A protein surface crowded with aromatic rings offers plenty of nonpolar area but few hydrogen-bonding groups to fix a partner's orientation. This was the problem posed by a largely helical site on a DUF6922 domain-containing protein from Bacteroidota, approached here with a nanobody. All structures were modelled, and every verdict on binding came from a predicted score for the interface, not from measurement.

Target: MKPNFSKNLFWDIDYSTLNYKTNFPYILARVLDYGTWNDWKEITNYYSIKDIKETALNLRSISAKSLNFISFFTKTPIQEFRCYTQRQSFPTHWNS

Starting nanobody: EVQLVESGGGLVQAGGSLRLSCVASGIEEPSLMMAWYRQPPGNERDWVATIALFLARYADSVKGRFTVSRDNAKNTLYLQMNSLEPEDTATYYCWDFDREIWGQGTLVTVSS

Modelled complex:
């Protein structure tokens, strides 16, 4: 069964061409930055936490708010994320 | 305009329990990530607990005694506080990570 994401997250492509396996990094970044509660529920129902973590670690550009969320959600220190290094002037912690 | 309003604070004896509520108004979608902080008298605001979707984490000082939960149908975040200690005396605030807003706070006083 295919996940049902908000179509407006993918403004730069034809939604019908989206491959939920091969395009996961793109999907995850869009849901992190722009997704609703329901979009996130689709992520957790369709993808494993292991796949979510591995993909998120290598994302090139997500917001500081998204980085805080995914660090918390995957129980992964924020310093392990590629995006953290690129946003060193942007310290965000869910426990400070 | 989105607002957060805390309630449920009050005076309670050590060993007692309280449940705090944080009601969000003016929202169309639940926030992904919310937290409870507390400010003891004369001190800085300290982190208590955070919830992302339904996954919760706690400061060491409250683990096993406090439980954060949420009810999206009511747009409400809860903090169940058990086995309260005088050191838990503080004004408790909810924080919405998505919208970057604070509530007004609710005072909890734990008497010995």
């Amino acid at each position: 069964m295919k996940p049902n994401f908000s179509k407006n997250l993918f403004w730069d492509i034809d939604y019908s061409t989206l491959n939920y396996k091969t395009n996961f990094p793109y999907i995850l970044a869009r849901v992190l930055d722009y997704g609703t509660w329901n979009d996130w529920k689709e992520i957790t129902n369709y993808y494993s936490i292991k796949d979510i973590k591995e993909t998120a670690l290598n994302l090139r550009s997500i917001s500081a708010k998204s980085l805080n969320f995914i660090s918390f959600f995957t129980k992964t220190p924020i310093q392990e994320f590629r995006c953290y290094t690129q946003r060193q002037s942007f310290p965000t912690h869910w426990n400070s | 305009e989105v607002q957060l309003v805390e309630s449920g604070g009050g005076l309670v004896q050590a060993g007692g329990s309280l449940r705090l509520s944080c009601v969000a108004s003016g929202i169309e979608e639940p926030s992904l990530m919310m937290a409870w902080y507390r400010q003891p008298p004369g001190n800085e605001r300290d982190w208590v607990a955070t919830i992302a979707l339904f996954l919760a984490r706690y400061a060491d000082s409250v683990k096993g005694r406090f439980t954060v939960s949420r009810d999206n149908a009511k747009n409400t975040l809860y903090l169940q506080m058990n086995s309260l200690e005088p050191e838990d005396t503080a004004t408790y605030y909810c924080w919405d990570f998505d919208r970057e807003i604070w509530g007004q706070g609710t005072l909890v006083t734990v008497s010995s």

Residues were numbered sequentially along each chain, not by an antibody convention. Every replacement was in the binder, and each mutant was compared with the parent, the best design up to that point.

The first mutant was Glu29→Asp + Arg57→Tyr. Glu29, in CDR1, had touched target Thr36. Arg57, in CDR2, had hydrogen-bonded to the backbone of target Phe72 and lain against that residue, Lys75 and Trp94. The pair was computed to be unfavorable. No reliable binding pose emerged, so new contacts could not be assigned.

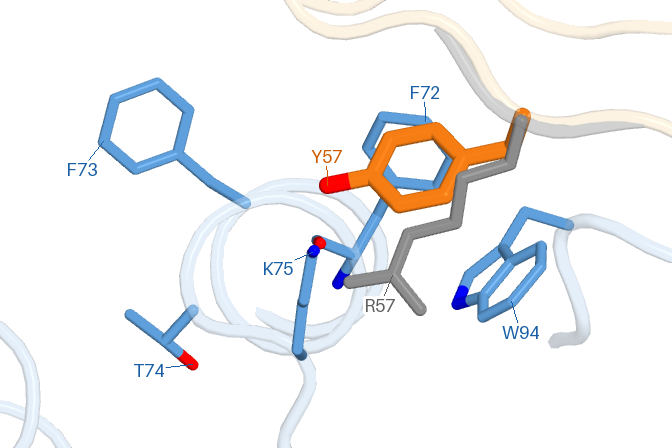
Arg57→Tyr, overlaid on the parent's pose near target Phe72, Lys75 and Trp94, with the old side chain gray, the new one orange and target residues blue. Here and below, any dashes link polar atoms that lie close in one sampled model; only those that persist from model to model count as bonds in the text.

Ala52→Pro + Leu55→Ser + Arg57→Lys altered three CDR2 residues that all met target Phe72, with Ala52 also touching Phe69 and Leu55 touching Phe73. This mutant was a poorer predicted binder, and its placement was uncertain. Proline may have strained the loop, or serine may have left the rings too little cover.

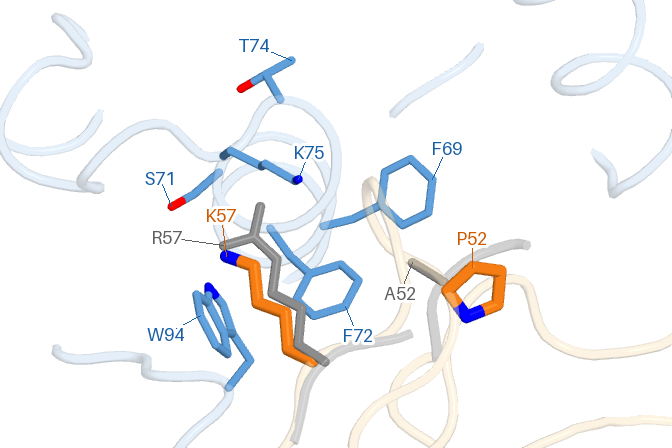
Arg57→Lys and Ala52→Pro, overlaid on the parent's pose near target Phe69, Phe72 and Lys75.

In Pro30→Thr + Ala52→Thr, the proline had rested on target Trp37 and the alanine on Phe69 and Phe72. The mutant was inferior by the score and had no dependable pose. A branched, polar threonine could have fitted badly where only a methyl group had been.

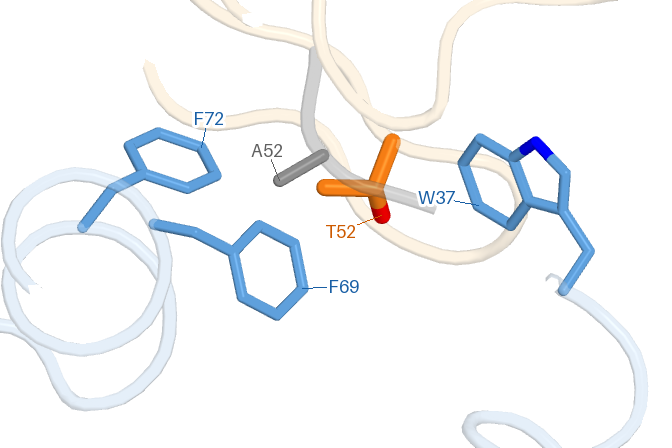
Ala52→Thr beside target Trp37, Phe69 and Phe72.

Glu29→Leu + Leu32→Met + Thr50→Ile came next. Glu29 had met target Thr36, Leu32 had nestled among Trp37, Trp40 and Phe69, and Thr50 in CDR2 had touched Phe72. The combination was computed to be unfavorable, leaving the complex poorly defined. Adding nonpolar character was apparently not enough, even on this surface.

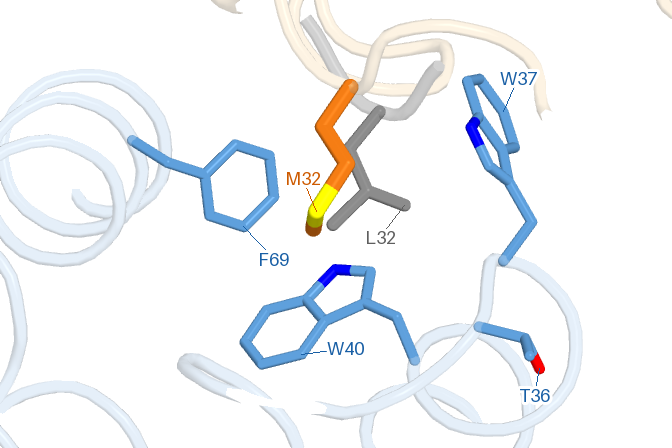
Leu32→Met among target Trp37, Trp40 and Phe69.

Thr50→Ile + Arg57→Gly + Phe97→Ile changed two neighbors of target Phe72 and a CDR3 ring that had leaned on target Trp94. A poorer predicted binder resulted, with no trustworthy geometry. Glycine removed a whole side chain and may have loosened CDR2, although its effect could not be separated from the others.

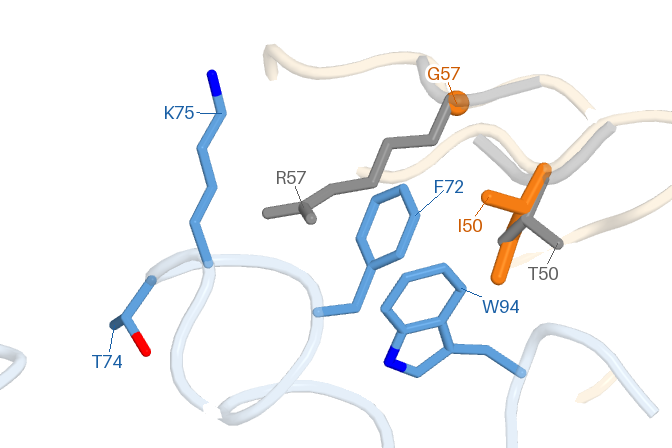
Arg57→Gly and Thr50→Ile, overlaid on the parent's pose near target Phe72, Lys75 and Trp94.

Ser31→Asn + Leu55→Met + Arg57→Ser involved a CDR1 serine that only grazed target Trp37, together with the leucine and arginine over target Phe72. By the score it was inferior, and the model did not settle on an interface. Serine at 57 was plausibly too short to cover the ring.

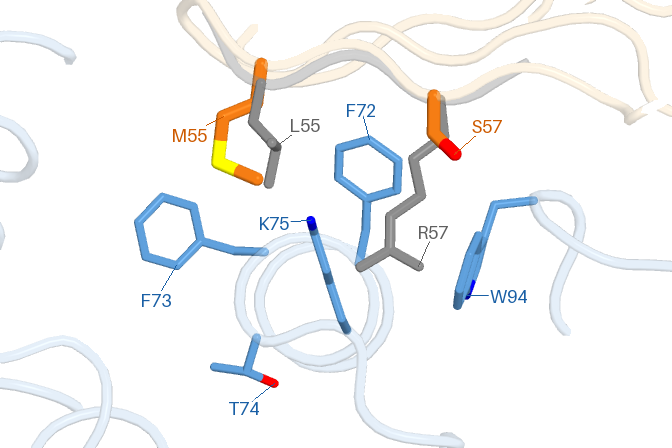
Arg57→Ser and Leu55→Met near target Phe72, Phe73 and Lys75.

Leu32→Met + Phe97→Ile paired two earlier replacements, at the contact with target Trp37, Trp40 and Phe69 and the contact with Trp94. It was computed to be unfavorable, again without a credible pose. Both positions stayed hydrophobic, suggesting that shape mattered at one or both.

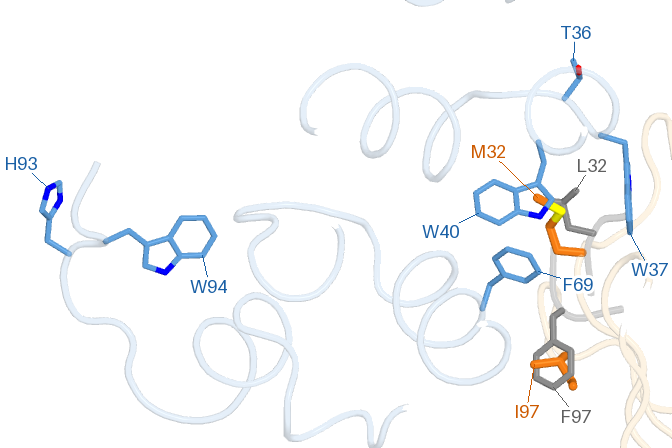
Leu32→Met and Phe97→Ile with target Trp37, Trp40, Phe69 and Trp94.

Pro30→Lys + Ser31→Met + Phe54→Val exchanged residues bordering target Trp37, the serine only marginally. The mutant was a poorer predicted binder and could not be placed with confidence. Losing both the proline and phenylalanine rings may have uncovered the indole.

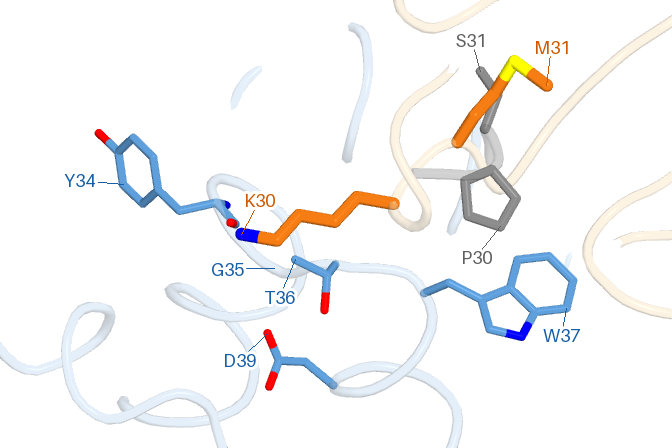
Pro30→Lys and Ser31→Met, overlaid on the parent's pose near target Thr36 and Trp37.

In Leu53→Ala + Leu55→Asn + Arg57→Trp, Leu53 had bridged target Trp37 and Phe73, Leu55 had covered Phe72 and Phe73, and Arg57 had spanned Phe72, Lys75 and Trp94. This set proved inferior by the score, with its binding mode unresolved. Giving up both leucines probably stripped useful nonpolar surface from CDR2.

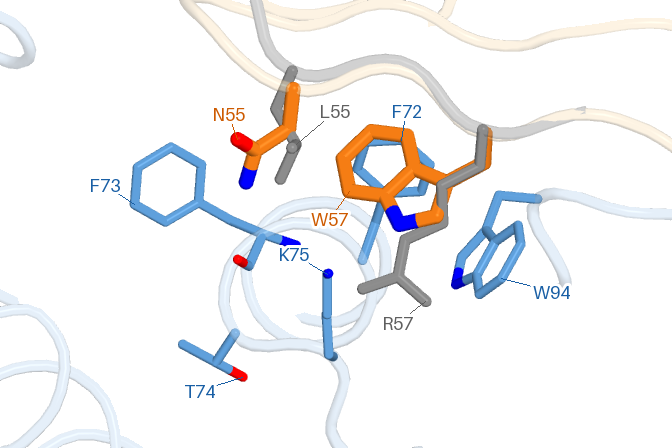
Arg57→Trp and Leu55→Asn, overlaid on the parent's pose near target Phe72, Phe73 and Trp94.

Leu53→Met + Phe97→His replaced the bridge between target Trp37 and Phe73 and the ring on target Trp94. The mutant was a far better predicted binder and became the parent. Met53 reached target Trp37, Trp40 and Lys41, while His97 lay against Lys65 and Asn68. The longer chain seemed to fit farther along the helix, and the imidazole had found polar neighbors, but neither replacement could be credited alone.

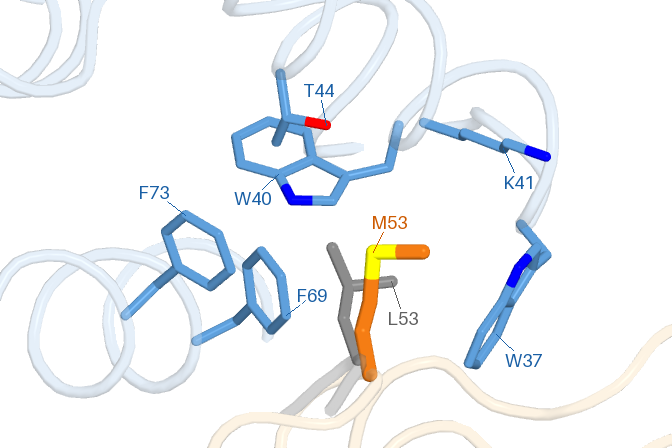
Leu53→Met among target Trp37, Trp40, Lys41 and Phe73.

Met53→Tyr + Glu100→Asp revisited the contact with target Trp37, Trp40 and Lys41 and shortened a CDR3 side chain that had touched target Lys65. The pair was computed to be favorable and was carried forward. Tyr53 kept methionine's partners and added target Thr44 and Phe73, whereas Asp100 had no persistent contact. Binder His97 gained a hydrogen bond to target Asn68. Binder Asp98 traded its backbone hydrogen bond to Lys65 for simple contact, and Leu55 left Phe72. The broad tyrosine ring, spanning two helices, was the likeliest source of the gain.

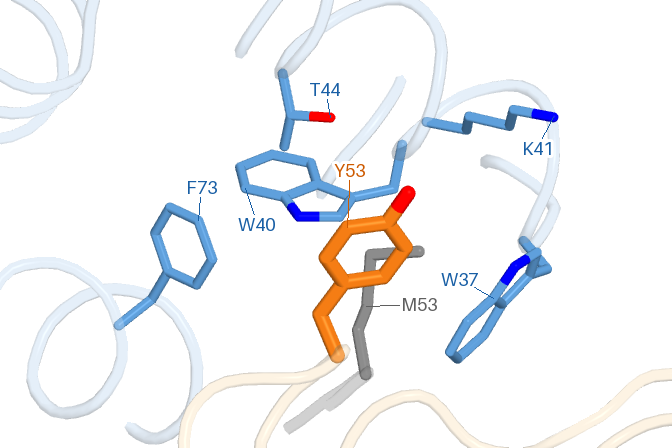
Met53→Tyr with target Trp37, Trp40, Lys41, Thr44 and Phe73.

Glu29→Pro + Leu32→Phe + Met33→Trp reworked CDR1, where Glu29 had met target Thr36, Leu32 had met Trp37, Trp40 and Phe69, and Met33 had met Phe69 and Phe72. The mutant was markedly inferior by the score, and no convincing pose remained. Two larger rings probably overcrowded the space around Phe69, though the proline could also have distorted the loop.

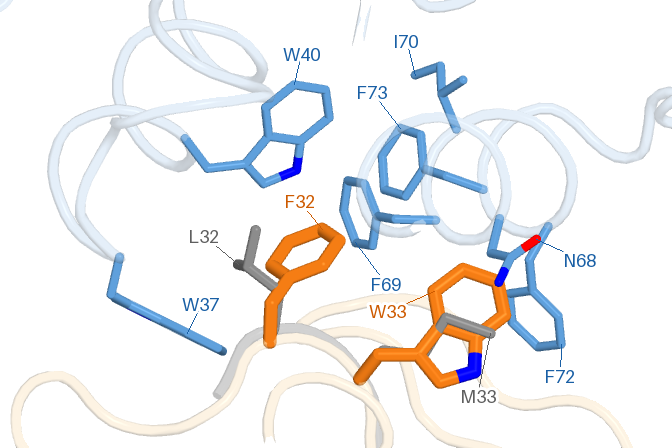
Leu32→Phe and Met33→Trp, overlaid on the parent's pose near target Trp37, Trp40, Phe69 and Phe72.

Ile51→Val + Leu55→Gln combined a CDR2 position lacking any lasting target contact with one that touched target Phe73. It was computed to be roughly neutral, and the parent was retained. Val51 stayed out of the interface, while Gln55 kept the Phe73 contact and hydrogen-bonded to its backbone. Binder Met33 picked up target Asn68, and Tyr53 picked up Phe69. The new bond may merely have repaid the cost of taking an amide out of water.

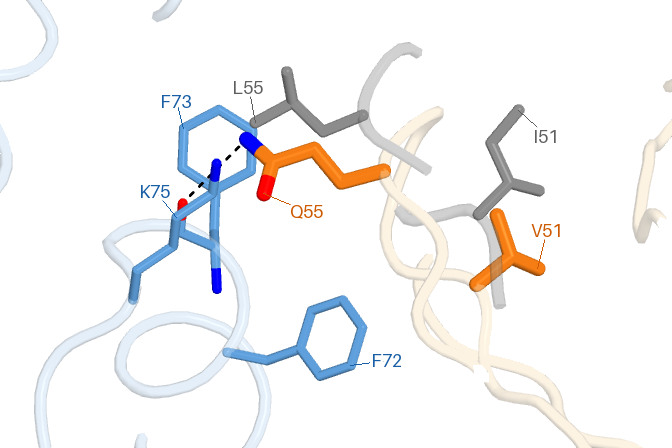
Leu55→Gln and Ile51→Val with target Phe72, Phe73 and Lys75.

In Phe54→Lys + His97→Lys, the phenylalanine had lain on target Trp37, and the histidine had touched Lys65 and hydrogen-bonded to Asn68. This was a poorer predicted binder. Neither lysine held a stable contact, and binder Asp98 lost touch with target Lys65. Loss of the histidine's interactions, perhaps with repulsion between Lys97 and target Lys65, offered a reasonable explanation.

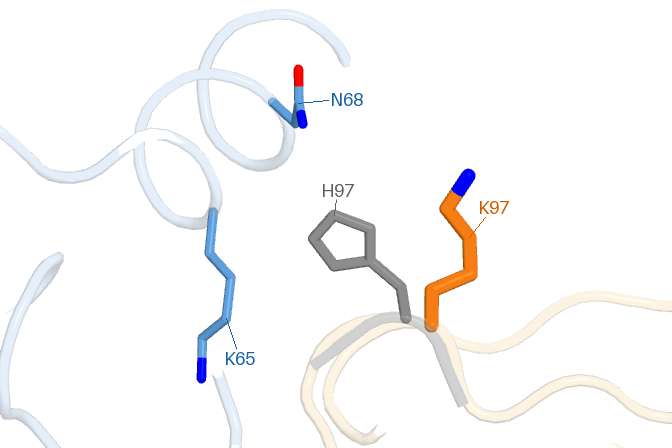
His97→Lys near target Lys65 and Asn68.

Glu29→Gln + Phe54→Leu changed the residues against target Thr36 and Trp37, respectively. By the score the mutant was about level with the parent, which stayed in place. Both new side chains kept those partners. Binder Tyr53 gained target Phe69, and framework Asn72 lost Trp37. Neither the charge at 29 nor the ring at 54 appeared essential.

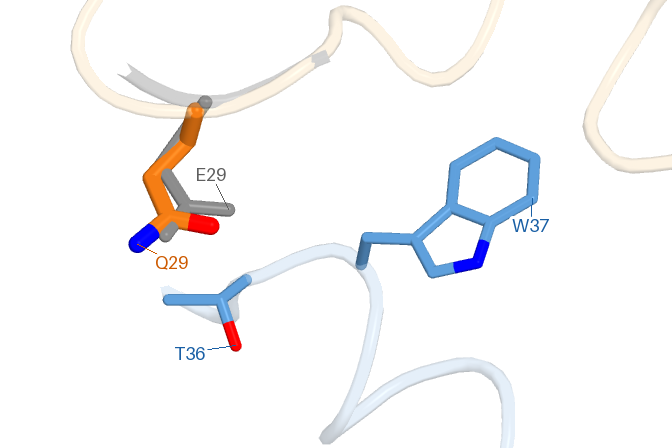
Glu29→Gln beside target Thr36 and Trp37.

In Phe54→Asn + Leu55→Val + Arg57→Lys, Phe54 had touched target Trp37 and Leu55 had touched Phe73, while Arg57 had met Phe72 and Lys75 and hydrogen-bonded to the Phe72 backbone. The mutant was superior by the score and became the parent. Asn54 only brushed Phe73, Val55 covered both Phe72 and Phe73, and Lys57 lay on Phe72 without the hydrogen bond. Binder Met33 added target Asn68, Tyr53 added Phe69, and Asp98 exchanged its contact with Lys65 for the earlier backbone hydrogen bond. Smaller side chains may have let CDR2 seat more snugly. Lys57 had also appeared in an unfavorable mutant, so its effect probably depended on the accompanying residues.

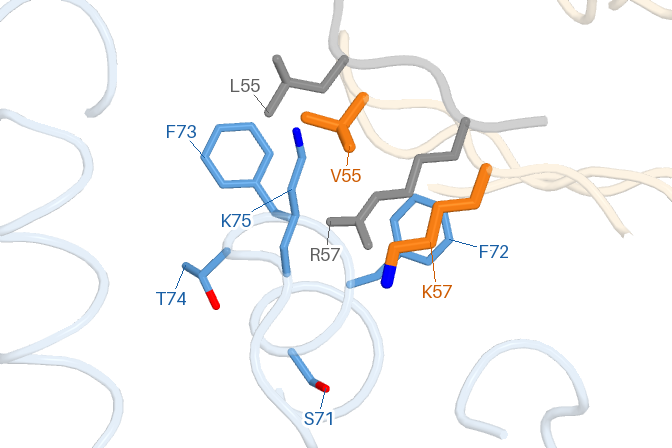
Arg57→Lys and Leu55→Val with target Phe72, Phe73 and Lys75.

That mutant was the best design overall, a far better predicted binder than the start, with a confidently modelled interface. It carried Leu53→Tyr + Phe54→Asn + Leu55→Val + Arg57→Lys + Phe97→His + Glu100→Asp.

Final nanobody: EVQLVESGGGLVQAGGSLRLSCVASGIEEPSLMMAWYRQPPGNERDWVATIAYNVAKYADSVKGRFTVSRDNAKNTLYLQMNSLEPEDTATYYCWDHDRDIWGQGTLVTVSS

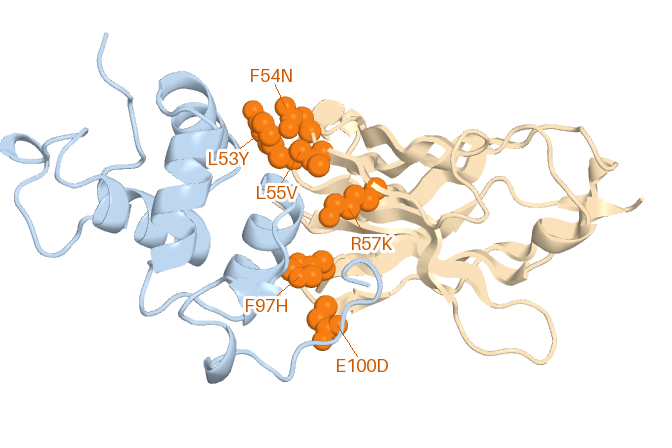
The whole final complex, with the target pale blue, the binder pale orange and side chains that differ from the start as orange spheres.

The predictions favored close-fitting cover for the target's aromatic rings. Binder Pro30, Leu32 and Met33 supplied it across target Trp37, Trp40, Phe69 and Phe72, while Thr50, Ala52, Val55 and the long chain of Lys57 gathered around Phe72. Position 53 was best served by a tyrosine reaching from target Trp37 and Thr44 to Phe69 and Phe73. At the polar edge, the models favored histidine at 97, hydrogen-bonded to target Asn68, beside the backbone bond from Asp98 to target Lys65. Binder Tyr37, Trp47 and Trp95 engaged target His93 and Trp94 but were never varied.

Positions 29, 54 and 55 accepted some polar side chains. The predictions argued against bulky rings at 32 and 33, proline or threonine at 52, and isoleucine or lysine at 97. Since every mutant combined replacements, these preferences were inferred from groups of changes rather than established residue by residue.